Q: The target is the ribosomal silencing factor RsfS from Clostridia: MDQKAIALAAAKALDAKRGKDIVVLKVDEMTVITDYMVIATGRSVPQVKALAENVEEELAKLDLFARRREGVNEGHWCILDYGDVMVHIFHEQDREYYQLERLWSNGTNEVEFESDGNETSAEE

The starting minibinder is: RLGPAQTADKYAEEGKSGKISLDKAINRLRALGAYIAKISGPDDPEYKSSKKTIKSIEKKIKELKKLQ

In silico complex, binder last:
Amino acid sequence: MDQKAIALAAAKALDAKRGKDIVVLKVDEMTVITDYMVIATGRSVPQVKALAENVEEELAKLDLFARRREGVNEGHWCILDYGDVMVHIFHEQDREYYQLERLWSNGTNEVEFESDGNETSAEE
Amino acid sequence: RLGPAQTADKYAEEGKSGKISLDKAINRLRALGAYIAKISGPDDPEYKSSKKTIKSIEKKIKELKKLQ
Repeated sequence: MDQKAIALAAAKALDAKRGKDIVVLKVDEMTVITDYMVIATGRSVPQVKALAENVEEELAKLDLFARRREGVNEGHWCILDYGDVMVHIFHEQDREYYQLERLWSNGTNEVEFESDGNETSAEE
Repeated sequence: RLGPAQTADKYAEEGKSGKISLDKAINRLRALGAYIAKISGPDDPEYKSSKKTIKSIEKKIKELKKLQ
């Protein structure tokens, strides 16, 4: 399965559980760490955990399993490592503190991600 | 295409040369160091390399702070 398609599937899983500020970055020309980074925010510890679980559930349907899980039980900075795709799910306060996307965002490498409309205005 | 140590070198040089502000370079180095520490552990085959990179990042941050 194409790494871009995996990243977009993860982003869709995050969106389906109302993940906030979902960003998909193509980083294969910038770093050897991974090819795509998917970054999202949860509004509470339970939501961060639910987002991580839904990504795992949806990708398991594609026969994809994370090689490593970090921070899921704590719910502040979760990493799901799929090798060529890394999924980062932050609690809102931790997203603001680390601003991880600034490391690998250059203004031209964001992958367009079409939300089904559930993530927008519901909180505003 | 850069590994973590080369990425740290890049941010430090960009801060020293003024391509980015010293504050921005320091913040990027801190975020990079936190990321490497988060994904590394004693059981990781790359653990020694990650520890060396983290120490190098800390040194680079100290050097950039002296330029402020």

All structures and binding outcomes here are predicted from models of the complex, not measured.

Does the change L32V disrupt the binder's association with the target?

A: Yes, association is predicted to suffer. Valine shortens a hydrophobic side chain in the binder's second helix and generally suits helices less well than leucine. Neither version docks reliably in the model, so contacts cannot explain the drop. The start remains the running best.

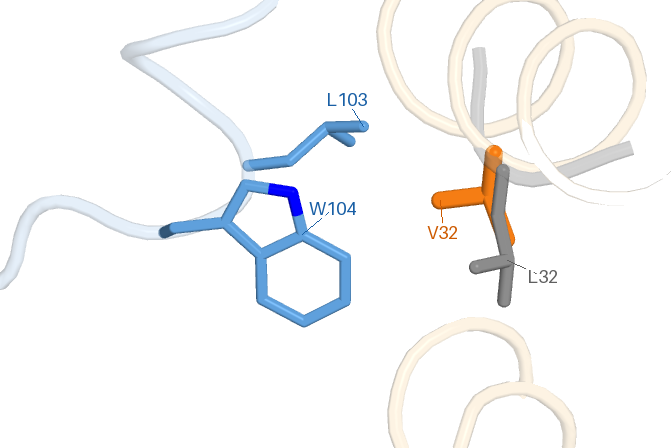
L32V, with the old side chain in gray, the new one in orange, and target residues Leu103 and Trp104 in blue. Dashes in these pictures mark polar contacts in a single prediction; the text goes by what most predictions agree on, which may be fewer bonds.

Q: K38E: good idea or bad idea for binding?

A: Bad idea; predicted binding drops. The change turns a positive charge on helix 2 negative, but without a settled binding position, no target partner can be held responsible.

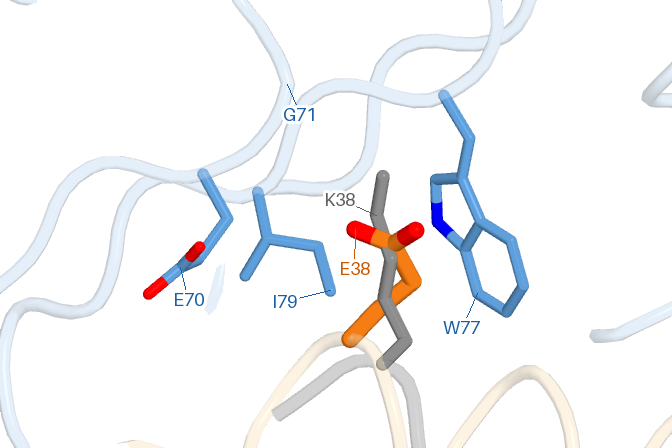
K38E, shown with target residues Glu70, Gly71, Trp77 and Ile79.

Q: Is complex formation favoured or disfavoured by L2V, Y35M, I39D and D44E together?

A: Disfavoured, in the prediction. In the binder's loops, Leu2 shrinks and Asp44 lengthens. On helix 2, Tyr35 becomes a flexible methionine and hydrophobic Ile39 becomes acidic. The docking stays uncertain, and their effects cannot be separated.

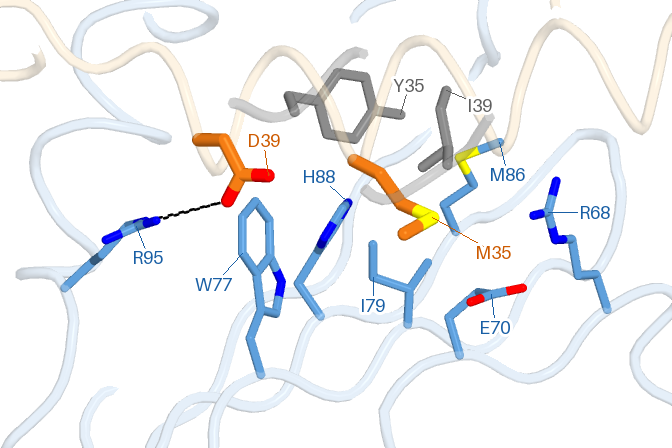
Y35M and I39D, with target residues including Arg68, Trp77, Ile79 and Met86.

Q: What happens to binding when the binder carries K38N?

A: It is predicted to deteriorate. A short, neutral amide also falls short of the binder's Lys38, which suggests that lysine's length or charge matters, though there is no dependable interface to check that against.

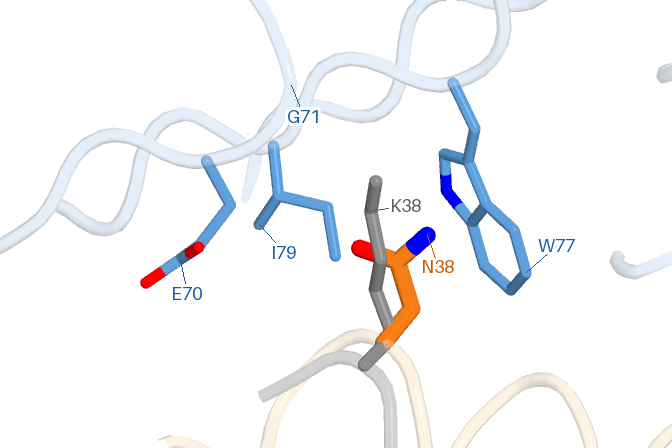
K38N, shown with target residues Glu70, Gly71, Trp77 and Ile79.

Q: How would you characterise the impact of Y35L on the bound state?

A: The modelled bound state is greatly stabilised. With Tyr35 the binder has no clear placement; now it settles, with Leu35 on helix 2 resting against the target's Trp77 and Trp104. A compact hydrophobic side chain plausibly fits beside these rings better than a bulky phenol. Y35L is carried forward in the new running best.

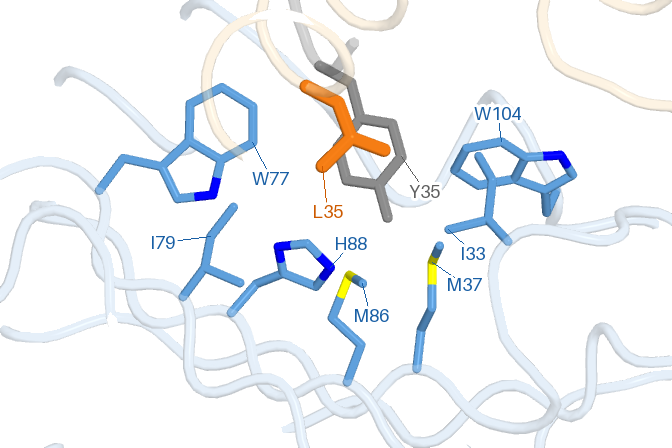
Y35L, with target residues including Met37, Trp77, His88 and Trp104.

Q: Does I39Q leave binding intact?

A: No, it severely impairs predicted binding. The binder's Ile39, on helix 2, lies against target Met86 while its backbone hydrogen-bonds to target Arg68. With glutamine, the binder no longer docks reliably. Glutamine could offer the same backbone bond, so the likelier problem is a polar amide at a hydrophobic spot.

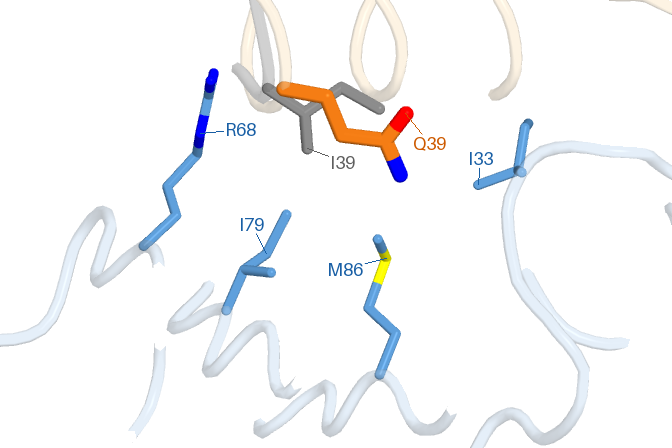
I39Q laid onto the earlier design's pose, with target residues Ile33, Arg68, Ile79 and Met86.

Q: Do K24L, R28N, A31Q and L32A disrupt association with the target?

A: Yes, predicted association is badly disrupted. All are on helix 2. In the running best, Lys24 grazes target Arg102, Arg28 leans on target Leu103, Ala31 meets target Tyr98, and Leu32 covers target Leu103 and Trp104. The variant has no settled placement. Shortening positions 28 and 32 may remove packing, and enlarging 31 may crowd it, but no single cause is isolated.

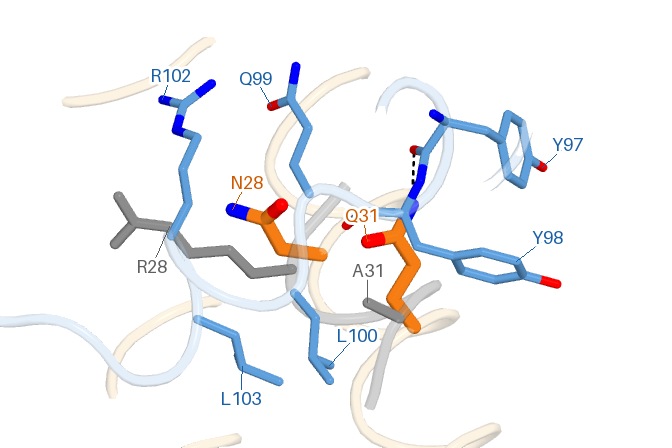
A31Q and R28N, with target residues including Tyr98, Arg102 and Leu103.

Q: Is L2F a good idea or a bad idea?

A: A bad idea; computed affinity falls. Leu2, in the binder's opening loop, forms backbone-to-backbone hydrogen bonds with target Met30 and Val32, and its backbone also bonds to target Thr31. Phenylalanine keeps all of these, so the contacts leave the loss unexplained.

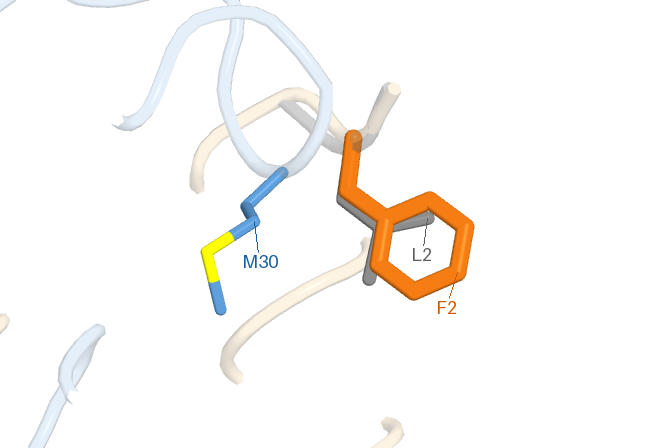
L2F, shown with target residue Met30.

Q: Is complex formation favoured or disfavoured by G3T, Y11N, R30K and L32H?

A: Favoured, according to the model. Binder loop position 3 only brushes target Val32, before and after. On helix 1, Tyr11 packs against target Leu103 and hydrogen-bonds to its backbone, whereas Asn11 hardly reaches it. On helix 2, Arg30 rests on target Tyr97, while Lys30 just skims Tyr97 and Tyr98. His32 keeps leucine's contact with target Leu103 but loses Trp104.

Elsewhere, the binder's Thr7 gains packing on target Trp104, its Leu35 loses that contact, and its Leu2 loses the bond to target Thr31. These mostly thinner contacts do not explain the gain, and no change earns the credit alone. The whole set joins Y35L in the running best.

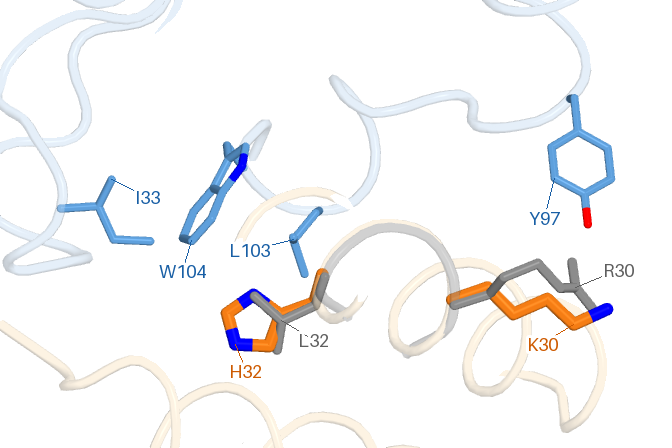
L32H and R30K, shown with target residues Ile33, Tyr97, Leu103 and Trp104.

Q: What happens to binding with L2F, H32R, I36L and K38F?

A: It is expected to deteriorate sharply. In the running best, Leu2 pairs with the target's backbone, His32 touches target Leu103, and Ile36 has no lasting partner. The binder's Lys38 lies along target Trp77 and Ile79 and hydrogen-bonds to the Trp77 backbone. The variant has no dependable docking. Phenylalanine cannot make lysine's side-chain bond, and Arg32 would put a charge by a hydrophobic patch. Either could contribute, as could L2F, already unfavourable alone.

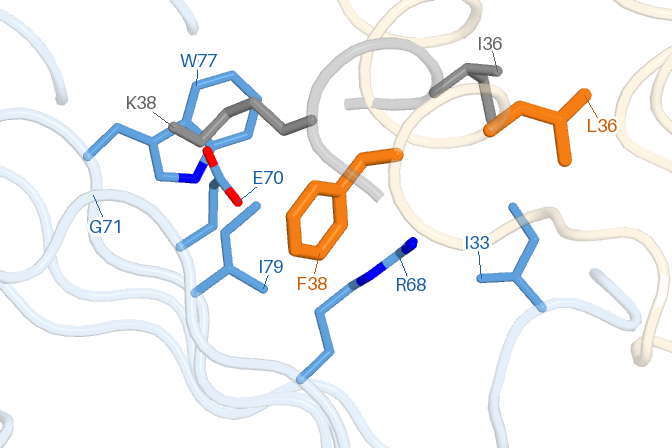
K38F and I36L, with target residues including Ile33, Trp77 and Ile79.

Q: How would you characterise the effect of N27Y on the bound state?

A: The predicted bound state is strongly destabilised. Asn27, on the binder's helix 2, lightly touches target Tyr97, Tyr98 and Gln99, while tyrosine finds no steady partner. Packing also disappears between binder Thr7 and target Trp104, and between binder Ala31 and target Tyr98. A large ring at this edge may shift how the binder sits.

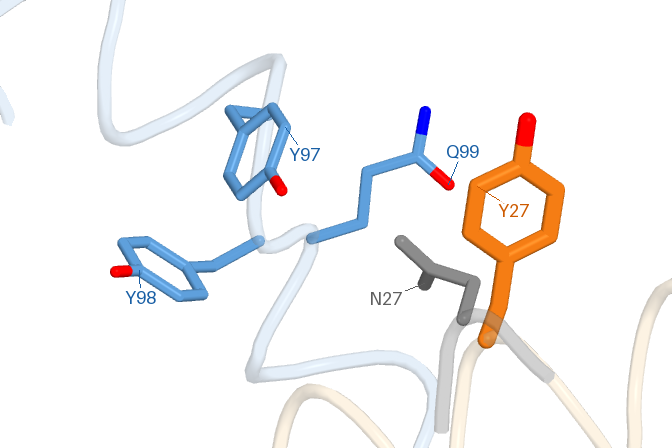
N27Y, shown with target residues Tyr97, Tyr98 and Gln99.

Q: Does K38I leave binding intact?

A: No, it impairs modelled binding. Isoleucine still meets target Trp77 and Ile79 and adds contact with Glu70, but the hydrogen bond to the Trp77 backbone goes, as does binder Thr7's packing on target Trp104. Together with the glutamate and asparagine rounds, this suggests that the site wants both lysine's long carbon chain and its positive, hydrogen-bonding tip.

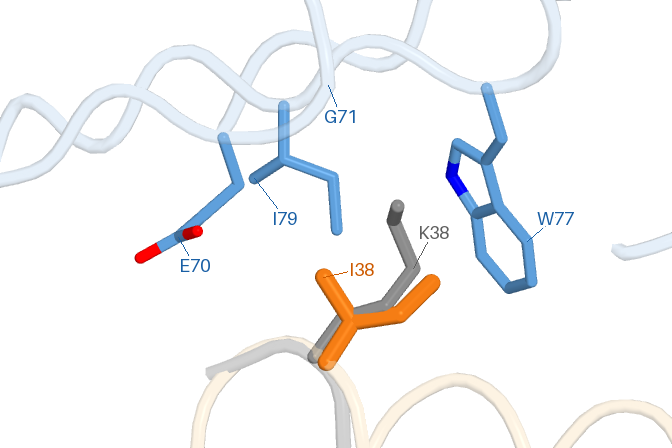
K38I, shown with target residues Glu70, Gly71, Trp77 and Ile79.

Q: Do T3S, N27Q, H32L and L35E disrupt association?

A: Yes, heavily, in the prediction. The binder's Thr3 and Asn27 make only glancing contacts, while His32 meets target Leu103 and Leu35 meets target Trp77. With the changes, no clear binding position remains. A carboxylate replacing leucine against a tryptophan is the chief suspect, though this round does not isolate it.

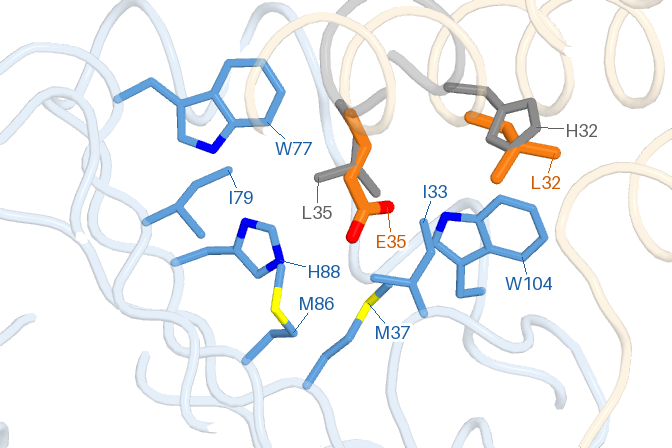
L35E and H32L, with target residues including Ile33, Met37, Trp77 and Trp104.

Q: H32L alone: good idea or bad idea?

A: Good idea; predicted affinity rises. Histidine packs only against target Leu103, while the restored leucine reaches Trp104 too. The binder's Leu35 also regains that tryptophan as its Thr7 loses it. Leucines a helical turn apart probably cover this hydrophobic patch better. H32L enters the running best, which suggests that the earlier gain comes despite L32H and that the previous round's loss lies with its other changes.

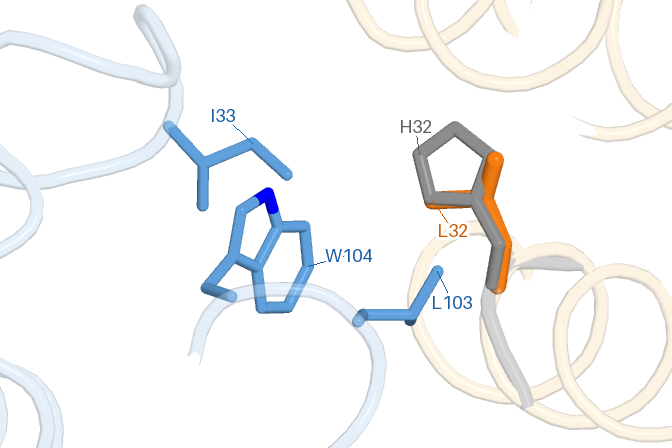
H32L, shown with target residues Ile33, Leu103 and Trp104.

Q: Is complex formation favoured or disfavoured by R1H, P4V, A31R and L35M?

A: Strongly disfavoured, the model predicts. At the binder's tip, His1 keeps arginine's bond to the target's Asp28 backbone and its packing on Glu29, but stops packing on Asp28, Thr31 and Val32. Val4, on helix 1, meets target Ile33 as proline does. Met35 keeps both target tryptophans and adds Met37, His88 and Leu100.

Where the binder's Ala31 rests on target Tyr98, Arg31 hydrogen-bonds to Tyr98 and Gln99 and presses against Gln99, Arg102 and Leu103. Elsewhere, binder Asp44 gains a salt bridge to target Arg68, and binder Ile39 loses target Met86. Repulsion between Arg31 and the target's nearby Arg102 may outweigh the added contacts, but the other changes could share the blame.

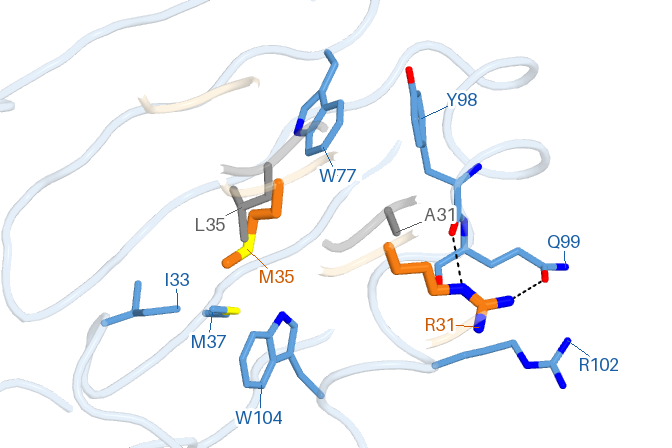
L35M and A31R, with target residues including Trp77, Tyr98, Arg102 and Trp104.

Q: What happens when the binder carries I36Y?

A: Binding is predicted to weaken. Ile36, on helix 2, just reaches target Ile33, and tyrosine holds no contact. So small a difference explains little, though the ring may be awkward to accommodate.

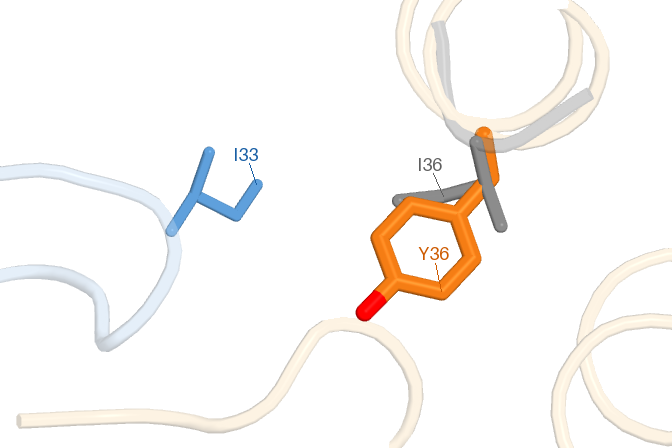
I36Y, shown with target residue Ile33.

Q: How would you characterise the impact of P4F, G33A, S40Y and K65E?

A: The computed bound state is about as stable as before, so the running best stands. The binder's Phe4 keeps proline's contact with target Ile33 and adds Trp104. In a binder loop, Tyr40 lies against target Arg68, which serine only grazes. Binder positions 33, on helix 2, and 65, on helix 3, have no steady target contact either way. Binder Asp44 gains a salt bridge to target Arg68, while binder Ile39 loses target Met86. The gains and losses may cancel.

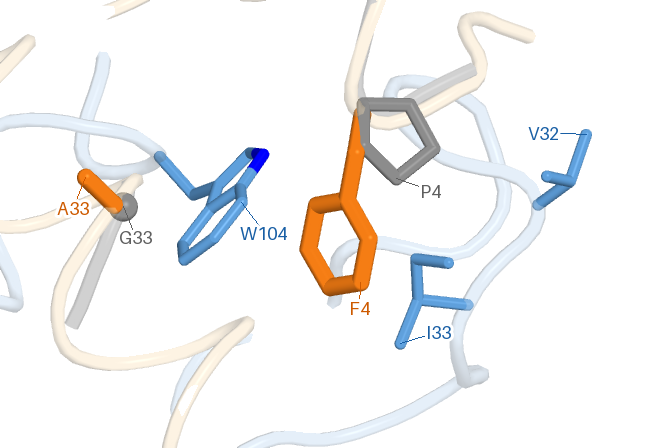
P4F and G33A, shown with target residues Val32, Ile33 and Trp104.

Q: Which design ranks best overall?

A: The one carrying G3T, Y11N, R30K and Y35L, predicted to bind far better than the start and with a confidently modelled interface: RLTPAQTADKNAEEGKSGKISLDKAINRLKALGALIAKISGPDDPEYKSSKKTIKSIEKKIKELKKLQ

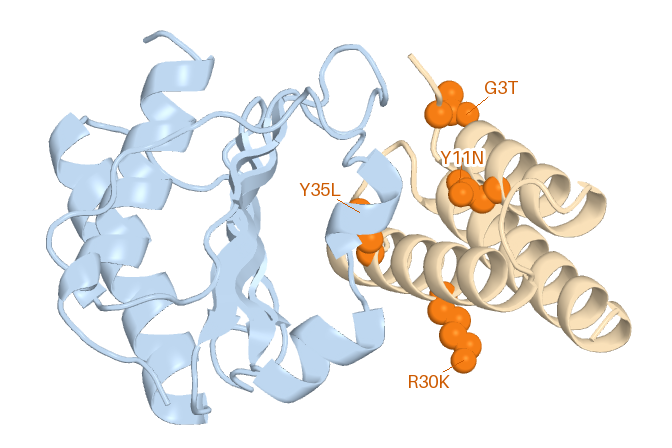
The whole final complex, with the target pale blue, the binder pale orange, and side chains that differ from the start as orange spheres.

Q: What does this target want from a binder?

A: The predictions favour a compact hydrophobic face on helix 2. That means Leu35 against target Trp77 and Trp104, Leu32 against target Leu103 and Trp104, and Ile39 against target Ile79 and Met86. Small alanines at binder positions 31 and 34 sit against target Tyr98, with Ala34 also meeting Trp77, and the binder's Arg28 leans on target Leu103. Position 38 favours lysine, which both packs against target Trp77 and bonds to its backbone.

Backbone bonds add to this, from binder positions 38 and 39 to target Arg68, and from binder Leu2 to target Met30 and Val32. The binder's Arg1 holds that same target loop, and its Pro4 rests on target Ile33.

The predictions disfavour tyrosine at binder positions 27, 35 and 36, phenylalanine at 2, valine or histidine at 32, and glutamine at 39. Less certainly, since these come only in combinations, they argue against acids at 35 or 39 and bulky or positive side chains at 31.